# Mutants of a minibinder against an Aminobacterium ribosomal protein domain

The target is the ribosomal protein eL8/eL30/eS12/Gadd45 domain-containing protein from Aminobacterium.

Target sequence: MIEQELFSVLGLARRAGLLIIGVDEINKKLKKNKEGLLVLLASDASSSVKRSVTAKMAEGQSILINIPLTCGEVSRAIGTTSTQIVALSRRSGLGEKIQALLAEGGNMLE

Starting binder sequence: SAREILDAAAAFSRGEPVELAKVIFEFVSMFERPIVNFEDADEIARTLREIAKGDLSDEDRAVYRIALELYEERKAAQ

A model of the two together, with the target as the first chain:
Amino acid sequence: MIEQELFSVLGLARRAGLLIIGVDEINKKLKKNKEGLLVLLASDASSSVKRSVTAKMAEGQSILINIPLTCGEVSRAIGTTSTQIVALSRRSGLGEKIQALLAEGGNMLE
Amino acid sequence: SAREILDAAAAFSRGEPVELAKVIFEFVSMFERPIVNFEDADEIARTLREIAKGDLSDEDRAVYRIALELYEERKAAQ
């Protein structure tokens, strides 16, 4: 199932040091990363977290994707206790895999 | 499948535009199953080790290292 593969690829990305974890770290990188981020929002993430990152994405090449994993599932996948949002470079090969999985599952951007 | 992984690794070695991180993820996915065909896994690991002797991007090398750790852990546990 797509959710299982998403869980697995997030775990791999975390272990490889490719993830930016949490709204504060992501917002810092959004200001400086010209190549753009792939921002992944858990299905039950708070409205305030979503508003925070979208406010900083208006001028950049970053994209936001809602993923079919809850905060609990994301947290378990990456070995944290409470994570609502993660990001990685849009140029990442694992990022491309994540986007392909979402397209197959019918979870499109927007 | 192991054949698809090996074909993609060979394409990468020939200089084709293959995202090696995605190939390595497919290899890692083999270890999430209850039963692993280690004849296939060993062949893929050998191929990836040969590829890793060359130049890899920072991402590819990081993902490669994690994948080989997972492979060795699973192999030791069989």

None of these binders has been made or tested, and all structures and binding effects are predictions.

## F25->M/V28->K

In the binder's second helix, F25 lies against target S8, V9, L12 and K97, and V28 against L12. With both mutated, the binder is predicted to hold the target far more loosely than the starting design, which remains the current lead. No reliable binding arrangement emerges. Losing the ring or placing a charge beside target L12 could each be responsible.

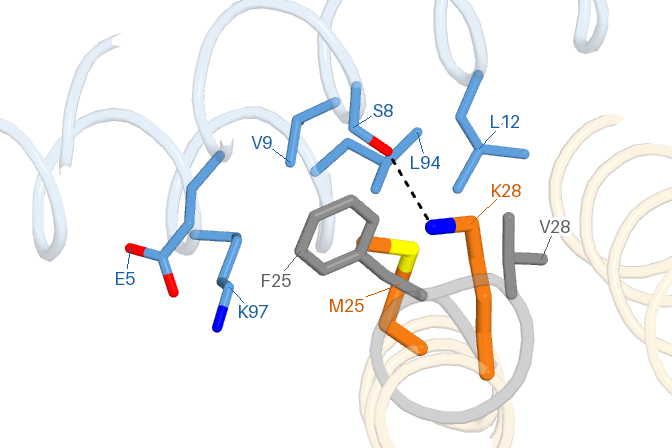
F25->M/V28->K near target S8, V9, L12 and K97, with old side chains gray, new ones orange and target residues blue. Dashes in these pictures mark polar contacts in a single prediction; a bond that most other predictions lack is treated as absent in the text.

## E59->D/A62->S

In the binder's fourth helix, E59 touches target L18 and hydrogen-bonds to S92 and the backbone of G93 and L94, while A62 meets target A16. The double mutation is a strongly affinity-reducing change in the model. The mutant cannot be placed with confidence, so contacts cannot distinguish the effects of the shorter acid and the added hydroxyl.

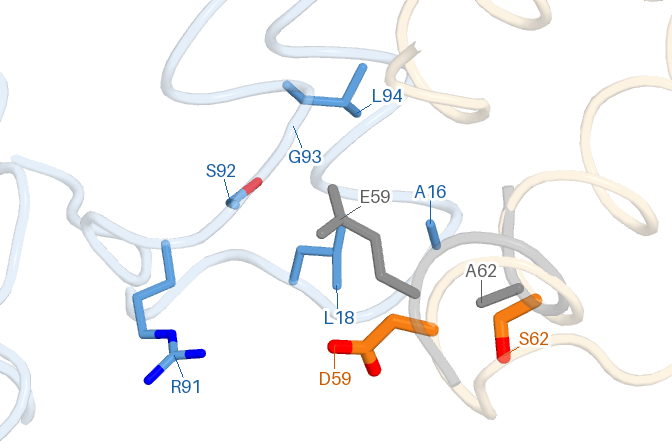
E59->D/A62->S laid onto the earlier pose, near target A16, L18, S92, G93 and L94.

## I66->V

Binder I66, in the fourth helix, rests on target L12, R15 and A16. The substitution greatly enhances predicted affinity, and this mutant becomes the current lead. Valine keeps those partners, while binder V63 gains target L94 and binder E19 slips off target E96. Slightly less bulk probably lets the helix seat better.

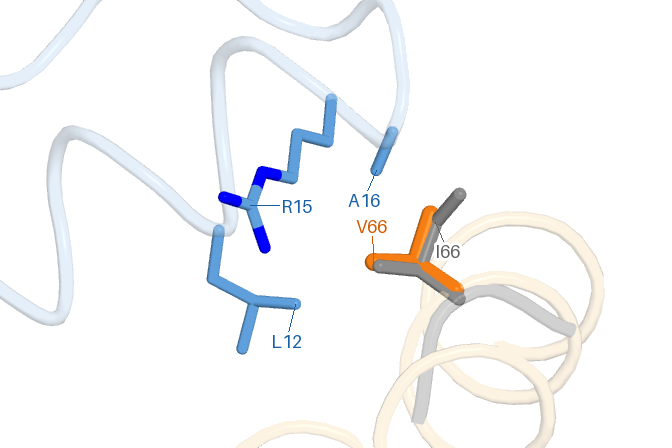
I66->V beside target L12, R15 and A16.

## E26->G

Binder E26, in the second helix, forms a salt bridge with target K97. Mutation to glycine destabilizes the modelled complex. G26 makes no lasting contact with the target. The lost bridge may contribute, but so may glycine's tendency to loosen a helix.

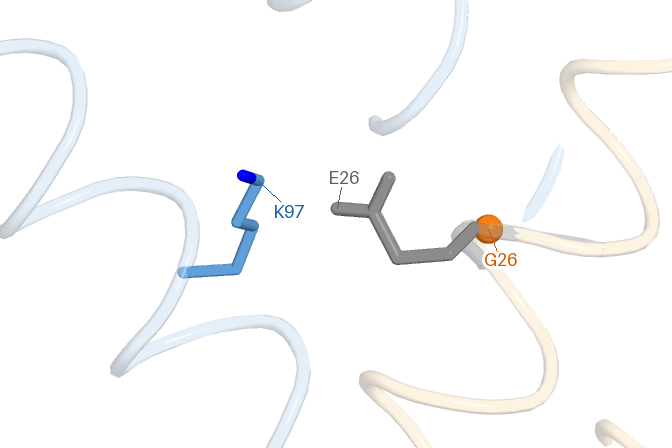
E26->G beside target K97.

## S29->L

Binder S29, in the second helix, has no regular partner on the target. With leucine here, predicted binding moves neither clearly up nor down, and the current lead stays. L29 reaches target E5, but a hydrocarbon resting against a charged side chain apparently adds little.

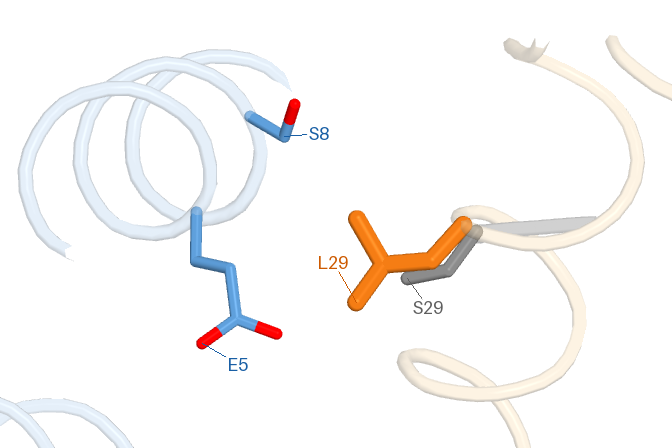
S29->L near target E5 and S8.

## E59->D

In the current lead, E59 touches target L18 and S92 and hydrogen-bonds to the backbone of G93 and L94. Shortening it to aspartate gives a binder that is predicted to be looser. D59 keeps only L18, although binder L70 gains contact with target R15. Since the charge is unchanged, lost reach is the likely cause.

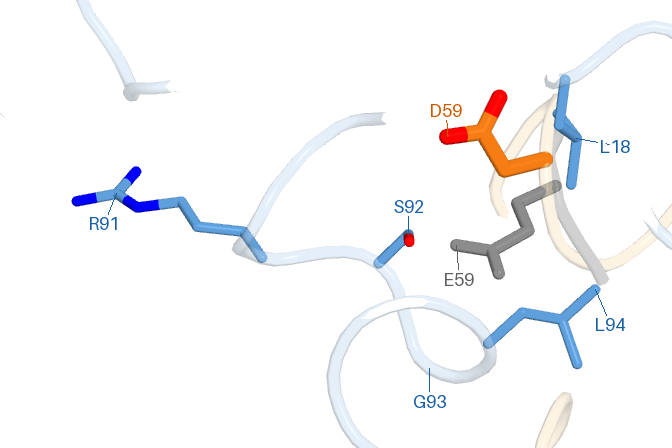
E59->D near target L18, S92, G93 and L94.

## E19->R/E59->T

Binder loop residue E19 sits near the like charge of target E96, while binder E59 spans target L18 and S92 through L94. Together these mutations are predicted to be sharply affinity-reducing. R19 forms a salt bridge with target E96 and a hydrogen bond to the R91 backbone, but T59 retains only L18. Threonine's short reach plausibly outweighs the new bonds, though neither mutation is isolated.

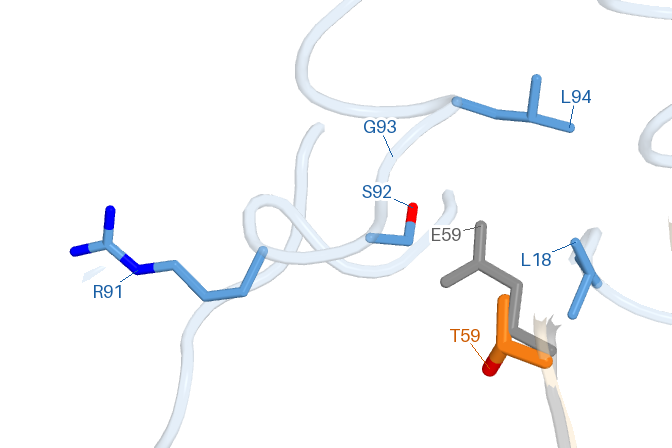
E59->T near target L18, S92, G93 and L94.

## K22->A

Binder K22, in the second helix, lies against target K97. The alanine substitution enhances predicted affinity and joins I66->V in the current lead. A22 only grazes target G93, L94 and K97, while binder E19 settles against G93 and E96. Removing a long, positive side chain from beside another lysine may allow a closer fit.

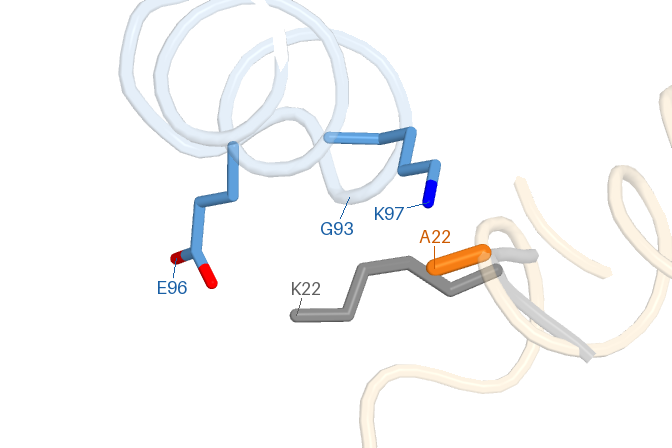
K22->A near target G93, E96 and K97.

## E26->W/V63->I

Binder E26 pairs with target K97, and V63, in the binder's fourth helix, touches target L12 and L94. The two mutations severely destabilize the computed complex. W26 merely brushes K97, and I63 adds target L18. Elsewhere, binder V28 gains L12 and binder E19 loses E96. Added bulk at either site may disturb the fit, but their effects cannot be separated.

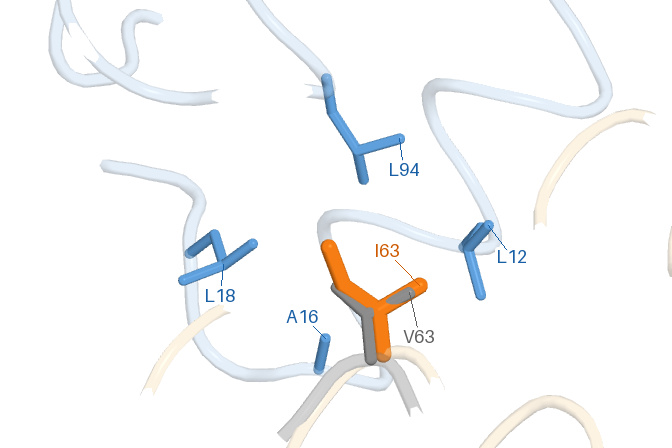
V63->I among target L12, A16, L18 and L94.

## F25->L

The ring of binder F25 covers target S8, V9, L12 and K97. With leucine in its place, predicted binding drops far below that of the current lead. L25 loses S8 and keeps the rest. Hydrophobicity alone seems insufficient where a broad, flat ring can lie across two target helices.

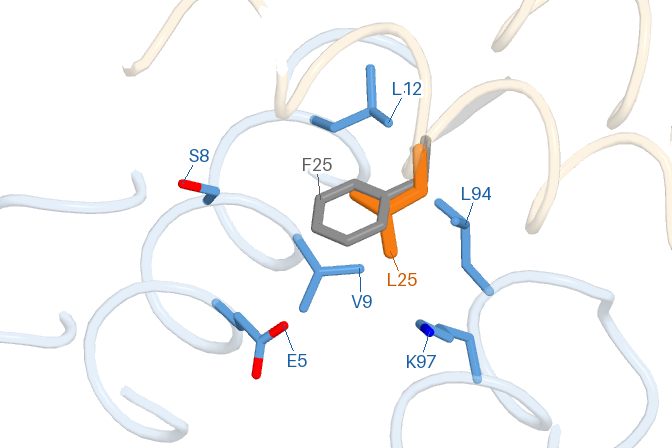
F25->L against target S8, V9, L12 and K97.

## F25->L/L70->E

Binder F25 contacts target S8, V9, L12 and K97, while L70, in the binder's fourth helix, skims target R15. Mutating both yields a much looser binder in the prediction. L25 keeps all those partners this time, and E70 forms a salt bridge with R15. Losing the ring, already costly alone, probably dominates despite the new bridge.

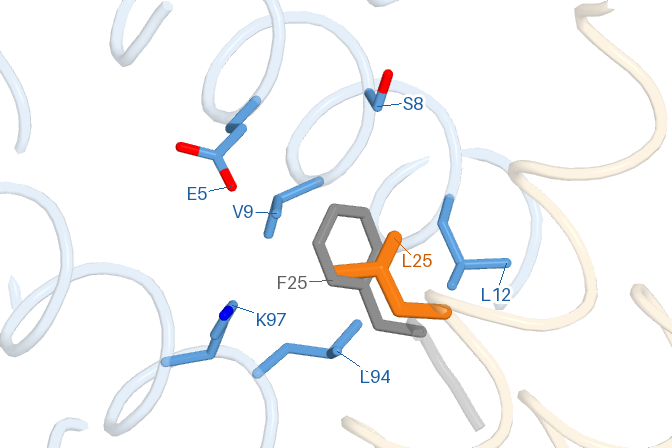
F25->L in the double mutant, against target S8, V9, L12 and K97.

## E59->W

Binder E59 lies along target L18 and hydrogen-bonds to S92 and the backbone of G93 and L94. The tryptophan variant is computed to be a heavily affinity-reducing change. No dependable bound structure is found. The rigid double ring is probably too wide for this site.

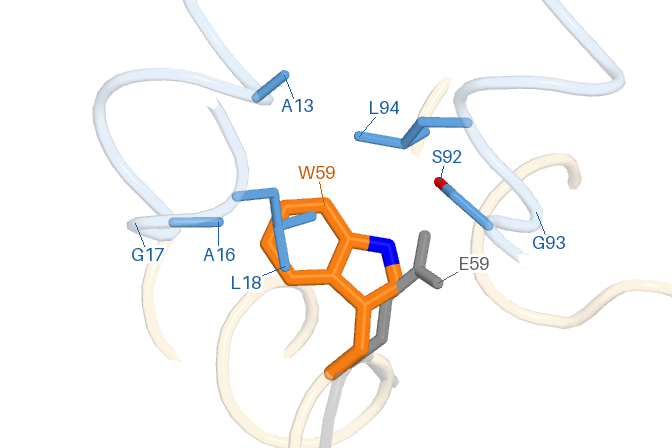
E59->W laid onto the earlier pose, near target A16, L18, S92, G93 and L94.

## V66->Y

Binder V66 sits against target L12, R15 and A16. The tyrosine substitution greatly reduces predicted affinity. Y66 loses A16, and binder V63 no longer reaches target L94. A large side chain seems to prop the fourth helix away, consistent with the preference for valine over isoleucine.

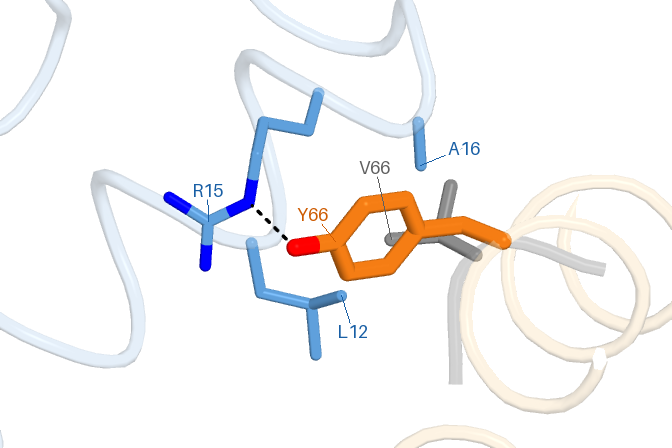
V66->Y beside target L12, R15 and A16.

## E19->N/S29->L

Binder E19 touches target G93 and the similarly charged E96, whereas binder S29 has no steady partner. The pair of mutations stabilizes the predicted complex, and both pass into the current lead. N19 rests on G93 and hydrogen-bonds to its backbone, while L29 meets target E5. Because S29->L alone is about neutral in an earlier lead, trading repulsion for a hydrogen bond at position 19 is the likelier source of the gain.

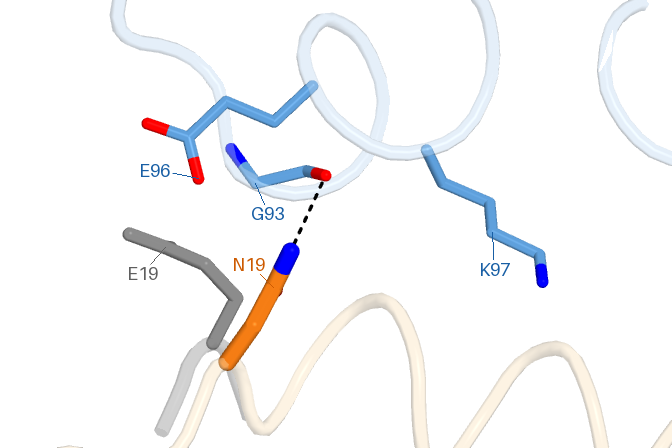
E19->N near target G93, E96 and K97.

## V63->Y

Binder V63 nestles against target L12 and L94. After mutation to tyrosine, modelled binding moves downward from the current lead. Y63 adds target A16 and L18, and binder V28 gains L12, but binder E59 loses its hydrogen bonds to the G93 and L94 backbone. The ring probably crowds the site and shifts its neighbours.

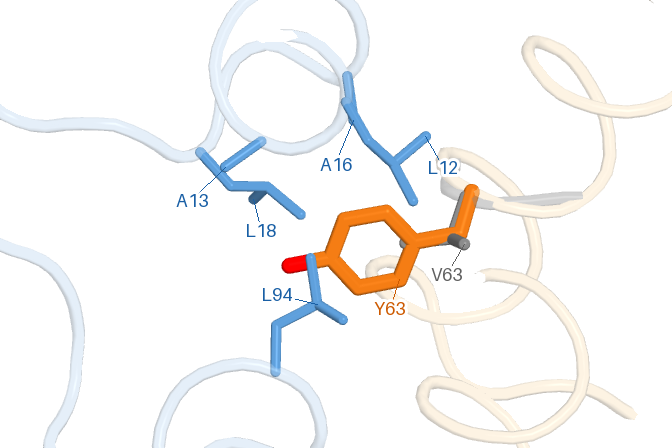
V63->Y among target L12, A16, L18 and L94.

## E73->D

Binder E73, in the fourth helix, makes only glancing contact with target R15. The aspartate mutant is predicted to bind about as tightly as the current lead and is not carried forward. D73 has no persistent target contact, suggesting that this peripheral position contributes little.

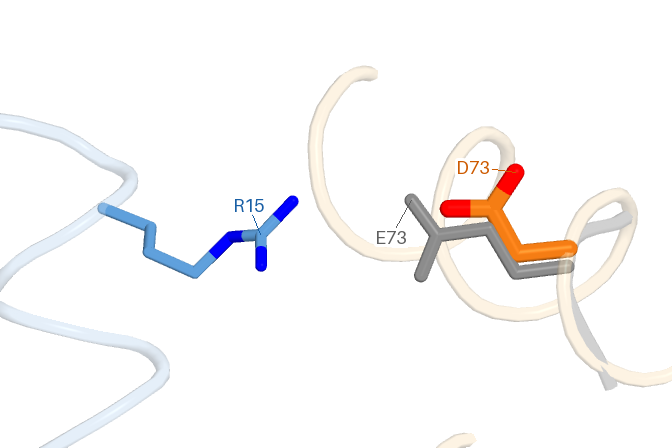
E73->D near target R15.

## E26->K

Binder E26 is salt-bridged to target K97. Reversing its charge is roughly affinity-neutral in the model, and the current lead keeps glutamate. K26 scarcely meets K97. The bridge thus looks dispensable, and the earlier cost of glycine may instead reflect a less stable helix.

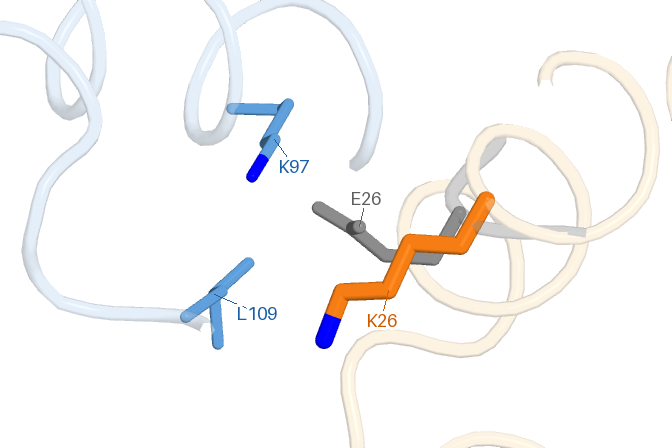
E26->K near target K97 and L109.

## E59->M

Binder E59 contacts target L18 and S92 and accepts backbone hydrogen bonds from G93 and L94. The methionine substitution is about neutral for predicted affinity and is not adopted. M59 keeps L18 and S92 without the hydrogen bonds. Set beside aspartate, threonine and tryptophan, this suggests that a long, slender shape matters more than charge, with nonpolar contact perhaps replacing the bonds.

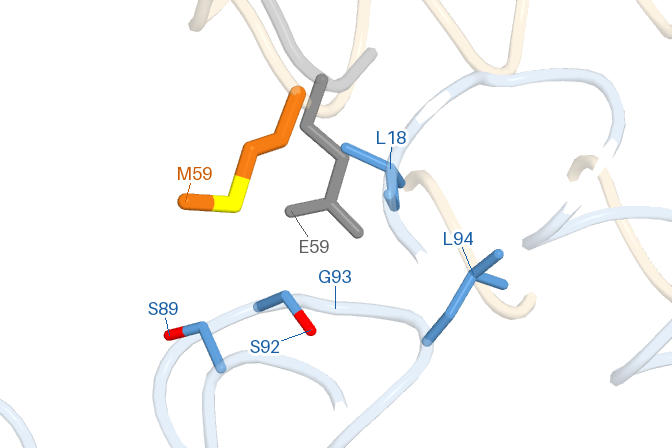
E59->M near target L18, S92, G93 and L94.

## I66->V/K22->A/E19->N/S29->L

The best design overall carries these four mutations. It is predicted to bind far better than the start, and its interface is modelled with confidence.

Final binder sequence: SAREILDAAAAFSRGEPVNLAAVIFEFVLMFERPIVNFEDADEIARTLREIAKGDLSDEDRAVYRVALELYEERKAAQ

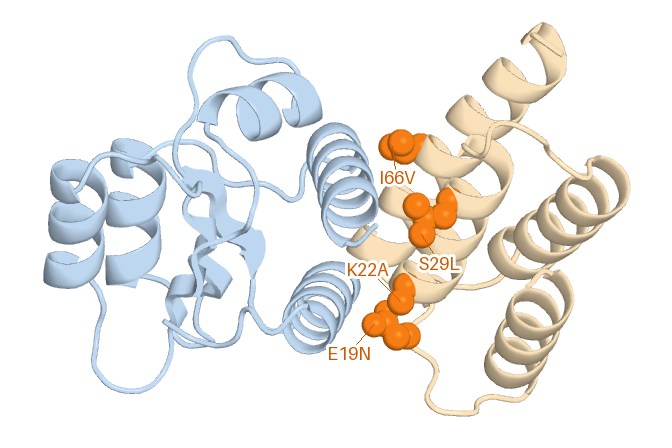
The whole final complex, with the target pale blue, the binder pale orange and side chains that differ from the start as orange spheres.

## What this target wants from a binder

The predictions favor two binder helices fitted closely over the nonpolar surface around target V9, L12, A16 and L94. On the binder, this calls for phenylalanine at position 25, compact valines at 63 and 66, and a long, unbranched glutamate or methionine at 59 to reach target L18 and S92.

Near target G93, E96 and K97, they favor a small alanine at binder position 22 and probably a neutral hydrogen-bonding residue such as asparagine at 19. Binder positions 29 and 73 tolerate the mutations tried, and 26 accepts either charge. The final model also pairs binder E32 with target S8 and binder E69 with target R15, though no mutant probes their worth.

The predictions disfavor leucine at binder position 25, glycine at 26, short or very bulky residues at 59, and large rings at 63 or 66. In these mutants, an added salt bridge at the edge does not make up for a poorer fit at the centre.